Nanobody variants against the KH-like domain of the GTPase Der

The target is the KH-like domain of Der from Halorhodospira halophila: RDLATPELNDALQEALANHQPPLSRGRRIKLRYAHQGGHNPPVIVIHGNQVQRLPRAYMRYLENFFRDTFDLYGTPVRIECRASD

The starting binder is a nanobody (VHH): EVQLVESGGGLVQPGRSLTLSCAASGFNMRYYITGWYRQAPGKQRELVAAILFDEIEYADSVKGRFTISRDNAKNSIYLQMNSLRPEDTALYYCAKARPGSFDLTSESAYAYWGQGTQVTVSS

Predicted starting complex, target first:
Amino acid sequence: RDLATPELNDALQEALANHQPPLSRGRRIKLRYAHQGGHNPPVIVIHGNQVQRLPRAYMRYLENFFRDTFDLYGTPVRIECRASD
Amino acid sequence: EVQLVESGGGLVQPGRSLTLSCAASGFNMRYYITGWYRQAPGKQRELVAAILFDEIEYADSVKGRFTISRDNAKNSIYLQMNSLRPEDTALYYCAKARPGSFDLTSESAYAYWGQGTQVTVSS
């Protein structure tokens, strides 16, 4: 399924508003923007600072949030993080 | 403002069933840990059931008898209590964890509590 980049970034901002990322090495992990990186399964690529250090629980939160927001029940949604620092 | 309002408690005979409801306002239940705790007189408050997305946890003492569910359209959770026993007698609280918590079983993460609804199981 195709996930439009504007919709992905709107969803990312809502996810951050509900649960902000934790601190790592004294600085907040920052999720800057998202785009689709694959279709089967859906792969959502998130760029930001220290994103490779996101805890497993936060990653699972994001997976659940995107699955719920884009109505992808029964589909393994994969989050791939790419550092931009 | 976060509010949690429980209802559905009452006096029932052993072996019977009861459904508790918790209506929430001030947050979207879809994205936060919510659940049921209970406290009997003279005992510590204990987790009964909790839910976040598709993840559910139950206390061992209620597994197979109680079912938690969530209705996102009504912003509510429910507790279906079957095969009730006298030891289920307690004040039942609806609770919500603070943002950033993802451990369904950590009581210290539950920062918002309703006033409770009494369940009494007696002959």

The site is mostly helical, formed by the target's Glu14 and Asn18, the adjoining loop residue His19, and a helix face running from Ala57 to Thr69. Numbering is sequential along each chain and follows no antibody scheme. All structures and binding effects here are computed, and none has been measured.

In the nanobody's CDR1, Arg30 forms a salt bridge with target Asp68, Tyr31 lies against target Asn18 and Phe65, and Tyr32 meets target Asn18 and His19. CDR2 sets Phe53 on the helix face and pairs Glu55 with target Arg60. CDR3 reaches target His19 through Gly100 and Phe102. Each round alters the baseline, the best design so far, and is judged against it.

1. R30H reduces predicted binding. In the baseline, this CDR1 arginine rests against target Asp68 and pairs with its charge. Histidine is shorter and mostly neutral, so it probably cannot maintain the salt bridge. The variant has no reliably modelled pose, and wherever that happens the explanation is an inference from the baseline's contacts.

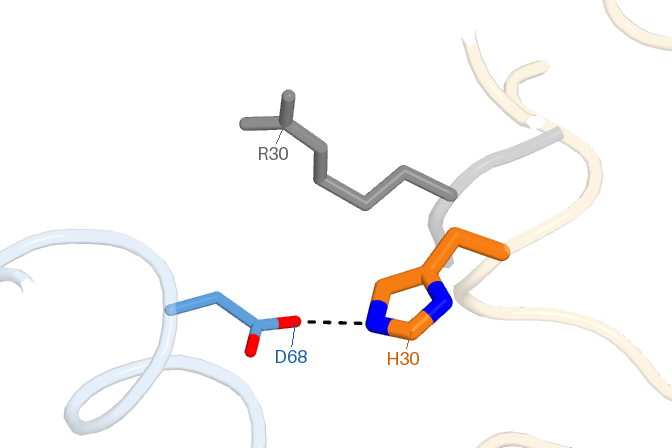
R30H beside target Asp68, with the old side chain in gray, the new one in orange and the target in blue. Dashes in these pictures mark polar contacts in a single prediction; the text counts only contacts that most of the models share.

2. With F53Y+E55Q, the nanobody is less likely to bind, by the model. Its Phe53 sits against target Tyr61, Asn64 and Phe65, while its Glu55 makes the salt bridge to target Arg60. Tyrosine adds a hydroxyl that may be hard to accommodate, and glutamine removes the negative charge. The new contacts are uncertain, and either CDR2 change could be responsible.

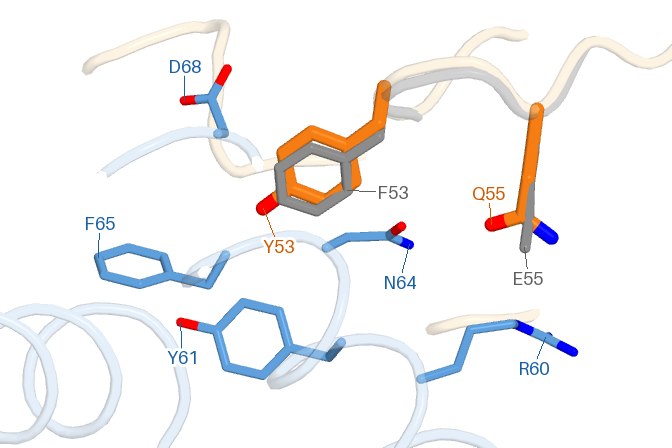
F53Y+E55Q laid onto the baseline pose, with target Arg60, Tyr61, Asn64, Phe65 and Asp68.

3. F102Y lowers predicted binding. Phe102, in CDR3, nestles among target His19, Ala57, Tyr58 and Tyr61. The tyrosine variant cannot be placed with confidence, but it differs only by a hydroxyl at the ring's tip, which suggests that this spot lacks either the room or a hydrogen-bond partner for it.

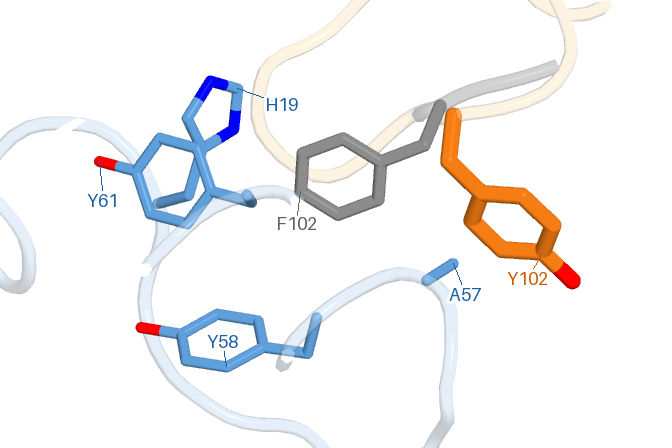
F102Y superimposed on the baseline pose, among target His19, Ala57, Tyr58 and Tyr61.

4. G100T leaves predicted binding reduced. The nanobody's Gly100 hydrogen-bonds to target His19 through its backbone. Threonine could in principle do the same, but its branched side chain may crowd the target or bend CDR3 away. The model gives no dependable arrangement to settle which.

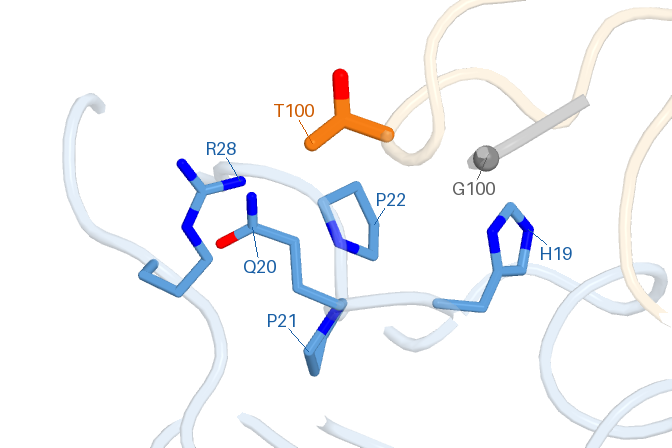
G100T near target His19, Gln20, Pro21, Pro22 and Arg28.

5. Y32F+S101A greatly improves predicted binding. The nanobody's Tyr32 hydrogen-bonds to the side chain and backbone of target Asn18; Phe32 gives up those bonds but still lies against target Asn18 and His19. In CDR3, Ser101 has no lasting contact with the target, and Ala101 only grazes its His19. The contacts alone do not explain the gain. Shedding hydroxyls may make the surface cheaper to bury, or alanine may favor a useful loop shape, and neither change can take sole credit. Both are carried into the new baseline.

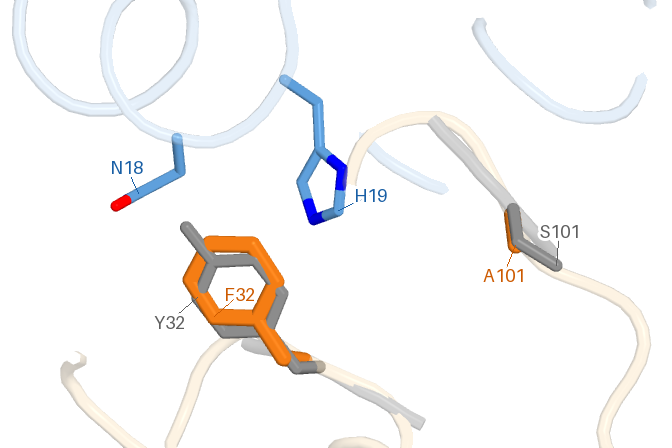
Y32F+S101A with target Asn18 and His19.

6. Y31A+F32L sharply reduces predicted binding. The baseline's Tyr31 covers target Asn18 and Phe65 and bonds through its backbone to target His19, with the ring of nanobody Phe32 alongside. Alanine and leucine strip both rings from CDR1, probably leaving too little surface against the target, and no convincing complex emerges.

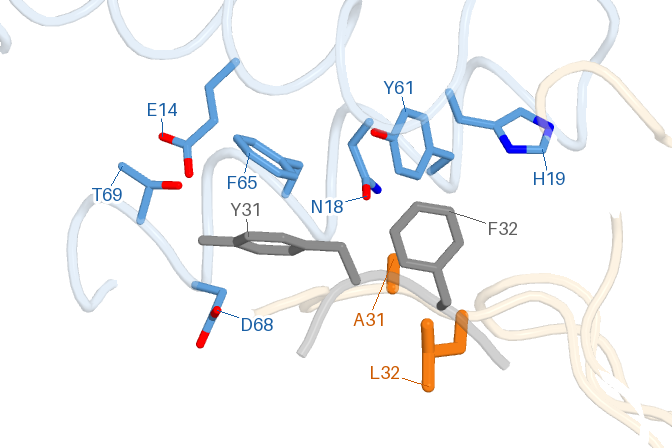
Y31A+F32L facing target residues including Asn18, His19 and Phe65.

7. Y31G+F32Y makes the design far less likely to bind, by the model. Glycine removes the ring that meets target Asn18 and Phe65 and may loosen CDR1, while tyrosine restores the hydroxyl near target Asn18. The pose is unresolved, and because the changes come together, this round cannot tell us what that hydroxyl costs, if anything.

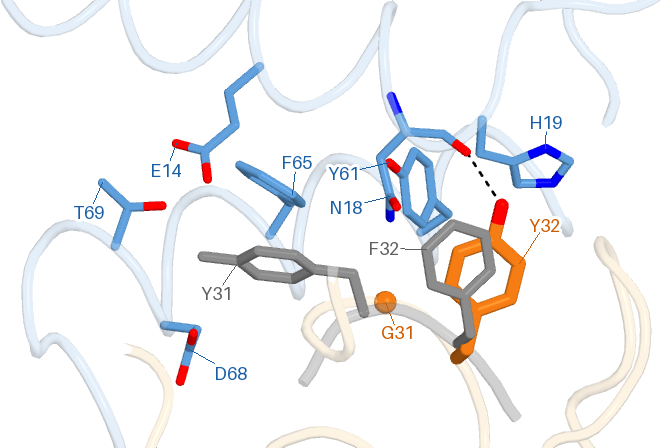
Y31G+F32Y and the target surface around Asn18, His19 and Phe65.

8. After P99S+G100Q, predicted binding falls steeply. The nanobody's Pro99 only brushes target Asn18 and His19, but its rigidity may help position the neighboring Gly100 for its backbone bond to the target. Replacing both the most constrained residue and the most flexible one plausibly reshapes CDR3, although the resulting contacts cannot be trusted.

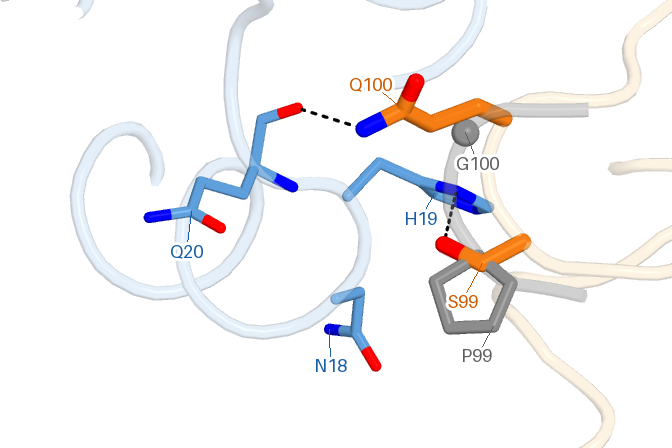
P99S+G100Q next to target Asn18, His19 and Gln20.

9. Y31V+F53K strongly reduces predicted binding. The baseline's Tyr31 and Phe53 both touch target Phe65, and Phe53 also meets target Tyr61, Asn64 and Asp68. Valine has much less reach than tyrosine, and lysine brings a charge to a largely aromatic patch. One could imagine it pairing with target Asp68, but no credible pose supports that.

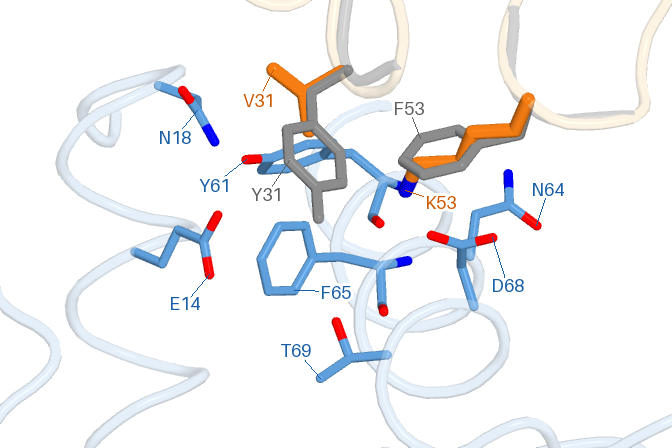
Y31V+F53K laid onto the baseline pose, near target Asn18, Tyr61, Asn64, Phe65 and Asp68.

10. With G100I, binding is far less likely, by the model. Whether the backbone bond to target His19 survives is unknown, since the variant's placement is uncertain. Polar threonine and nonpolar isoleucine have now each lost as single changes at this CDR3 position, which points to bulk or backbone geometry more than polarity.

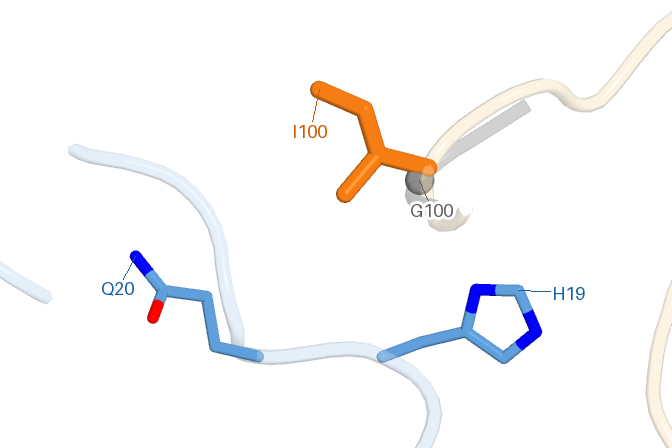
G100I overlaid on the baseline pose, beside target His19 and Gln20.

11. F102Y, now on the baseline carrying Phe32 and Ala101, greatly reduces predicted binding. Phenylalanine still sits among target His19, Ala57, Tyr58 and Tyr61, whereas the tyrosine variant again finds no clear seat. The changes from round 5 apparently do nothing to accommodate the hydroxyl.

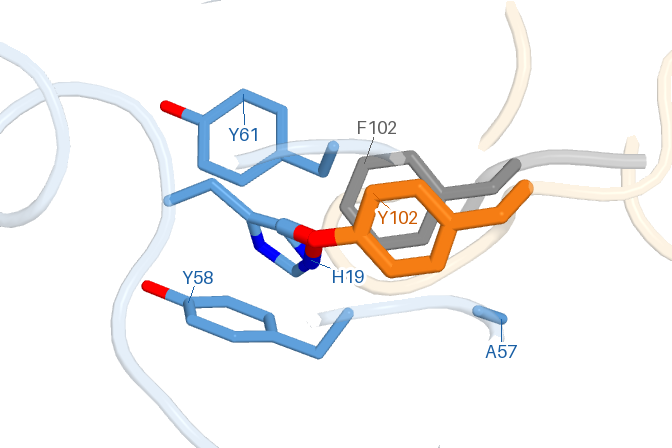
F102Y surrounded by target His19, Ala57, Tyr58 and Tyr61.

12. Y31R+F53L brings a large drop in predicted binding. Both nanobody rings that meet target Phe65 are replaced, and the model cannot settle on a complex. Arginine is long and leucine is hydrophobic, but neither offers an aromatic ring, so shape may matter here as well as size and greasiness.

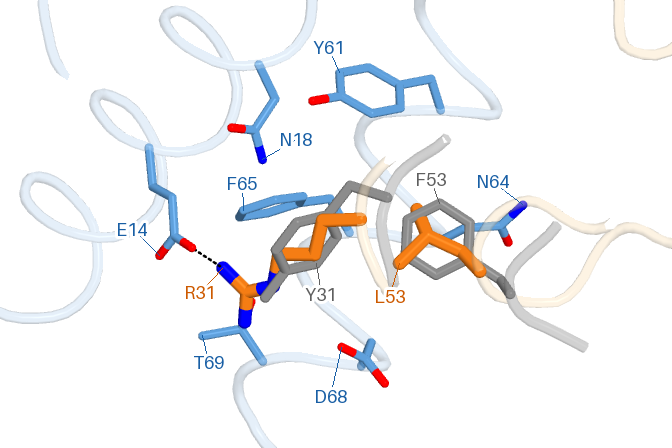
Y31R+F53L opposite target residues including Asn18, Tyr61, Asn64 and Phe65.

13. F32T leaves the nanobody much less likely to bind, by the model. Its Phe32 lies across target Asn18 and His19, where the helix gives way to a loop. Threonine's contacts are undetermined, but it is probably too short to cover them. Although these target residues are polar, their flat amide and imidazole groups can pack well against a ring.

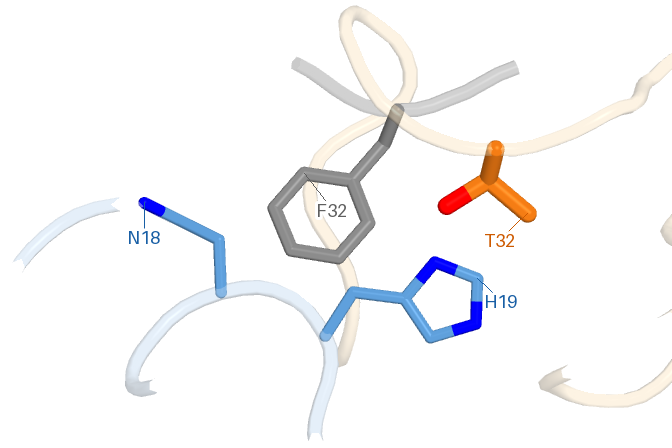
F32T alongside target Asn18 and His19.

14. Y31W improves predicted binding. Tryptophan keeps the tyrosine's contacts with target Asn18 and Phe65 and the backbone bond to target His19, and it also reaches target Asp68. Over in CDR2, Glu55 now packs against its salt-bridge partner, target Arg60. The larger indole seems to cover more of the helix face while preserving the existing fit. Trp31 joins Phe32 and Ala101 in the baseline.

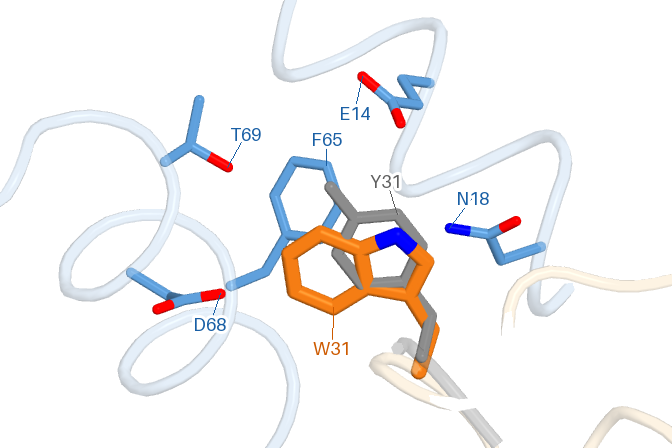
Y31W with target Glu14, Asn18, Phe65, Asp68 and Thr69.

15. With F53V+F102L, predicted binding is greatly reduced. The nanobody's Phe53 and Phe102 converge on target Tyr61 from CDR2 and CDR3. Their replacements stay hydrophobic but are smaller and not flat, so they probably leave gaps along the helix. There is no trustworthy pose, and the loss cannot be divided between the changes.

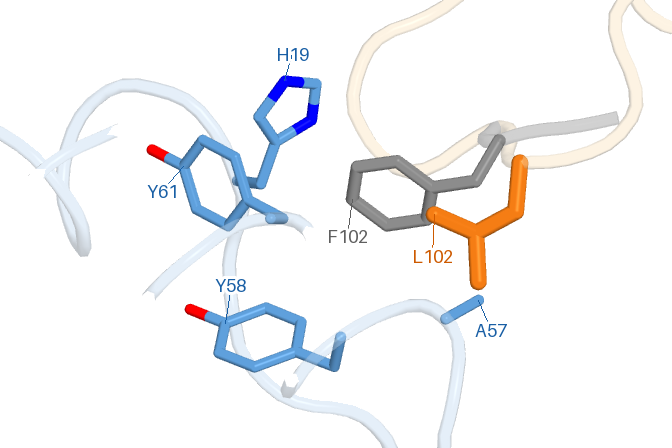
F102L laid onto the baseline pose, with target His19, Ala57, Tyr58 and Tyr61.

16. W31K+I33V makes binding far less likely, by the model. Here the new contacts can be read: Lys31 forms a salt bridge with target Glu14 and keeps both the backbone bond to target His19 and the contact with target Phe65, but loses tryptophan's packing against target Asn18 and Asp68. Nanobody position 33 makes no persistent contact as either residue. Elsewhere, the nanobody gains hydrogen bonds from Arg30 to target Tyr73 and from Glu55 to target Asn64, and its Phe53 reaches target Asp68. Exposed polar contacts compete with water and may not repay the loss of the indole, though Val33 could also alter the support beneath the loop.

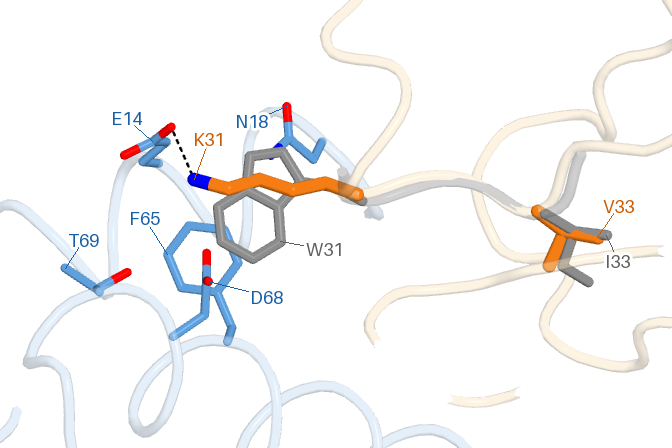
W31K+I33V near target Glu14, Asn18, Phe65, Asp68 and Thr69.

17. W31L+F102H cuts predicted binding sharply. Leucine is unlikely to span target Asn18, Phe65 and Asp68 as the indole does. Histidine keeps a ring in CDR3, but a smaller and more polar one, which may suit the patch around target Ala57, Tyr58 and Tyr61 poorly. With no firm pose, both remain suspects.

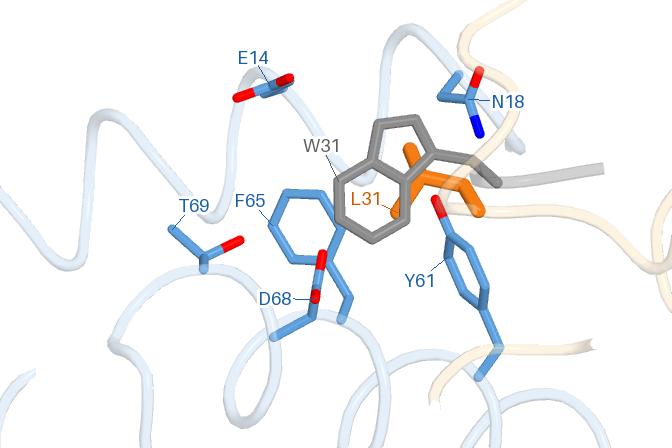
W31L facing target Glu14, Asn18, Tyr61, Phe65, Asp68 and Thr69.

18. F102Y, this time with Trp31 in the nanobody, reduces predicted binding by a wide margin. The phenylalanine's fit against target His19, Ala57, Tyr58 and Tyr61 once more gives way to an uncertain complex. A loss on each baseline suggests a local preference for a ring with a nonpolar tip.

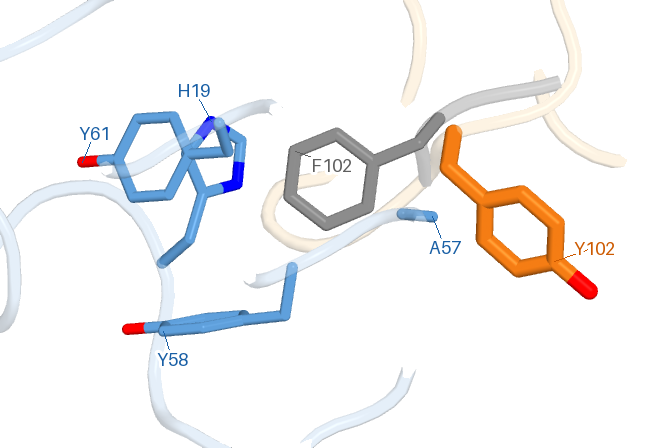
F102Y placed on the baseline pose, beside target His19, Ala57, Tyr58 and Tyr61.

19. D54N+P99H gives a design much less likely to bind, by the model. Asp54 in CDR2 only skims target Asn64, as Pro99 in CDR3 does target Asn18 and His19, and the variant cannot be positioned reliably. Such light contacts do not explain so large a loss. An effect on loop shape is plausible, as is a cost from removing the aspartate's charge.

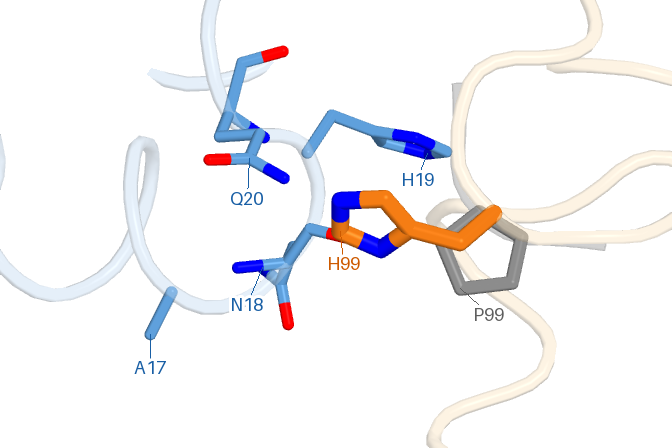
P99H next to target Ala17, Asn18, His19 and Gln20.

The best design overall comes from round 14 and carries Y31W+Y32F+S101A relative to the start. Its predicted binding is greatly improved over the starting nanobody, and the modelled interface is of moderate confidence.

Its sequence is: EVQLVESGGGLVQPGRSLTLSCAASGFNMRWFITGWYRQAPGKQRELVAAILFDEIEYADSVKGRFTISRDNAKNSIYLQMNSLRPEDTALYYCAKARPGAFDLTSESAYAYWGQGTQVTVSS

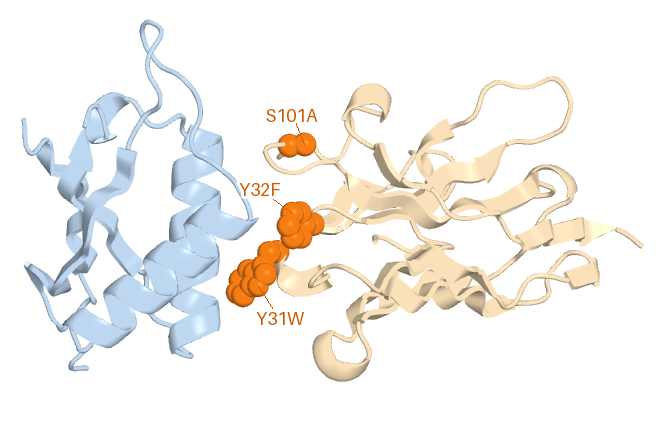
The whole final complex, with the target in pale blue, the nanobody in pale orange and the side chains that differ from the start as orange spheres.

Against this target, the predictions favor an aromatic binding surface flanked by complementary charges. In CDR1, they prefer tryptophan at 31, spanning target Asn18, Phe65 and Asp68, and phenylalanine at 32 over target Asn18 and His19, although its advantage over tyrosine is seen only together with Ala101 in CDR3. They also favor phenylalanine at nanobody position 53, against target Tyr61, Asn64 and Phe65, and at 102, among target His19, Ala57, Tyr58 and Tyr61. Around these rings, the nanobody's Gly100 offers its backbone to target His19, probably helped by the adjacent Pro99, while its Arg30 and Glu55 pair with target Asp68 and Arg60, respectively. The case for nanobody positions 53, 55 and 99 rests on combined changes only.

The predictions argue against a hydroxyl on the binder's ring at 102, a bulky side chain at 100, loss of the flanking charges, and smaller or charged substitutes for the aromatic residues, even when a substitute brings a new salt bridge.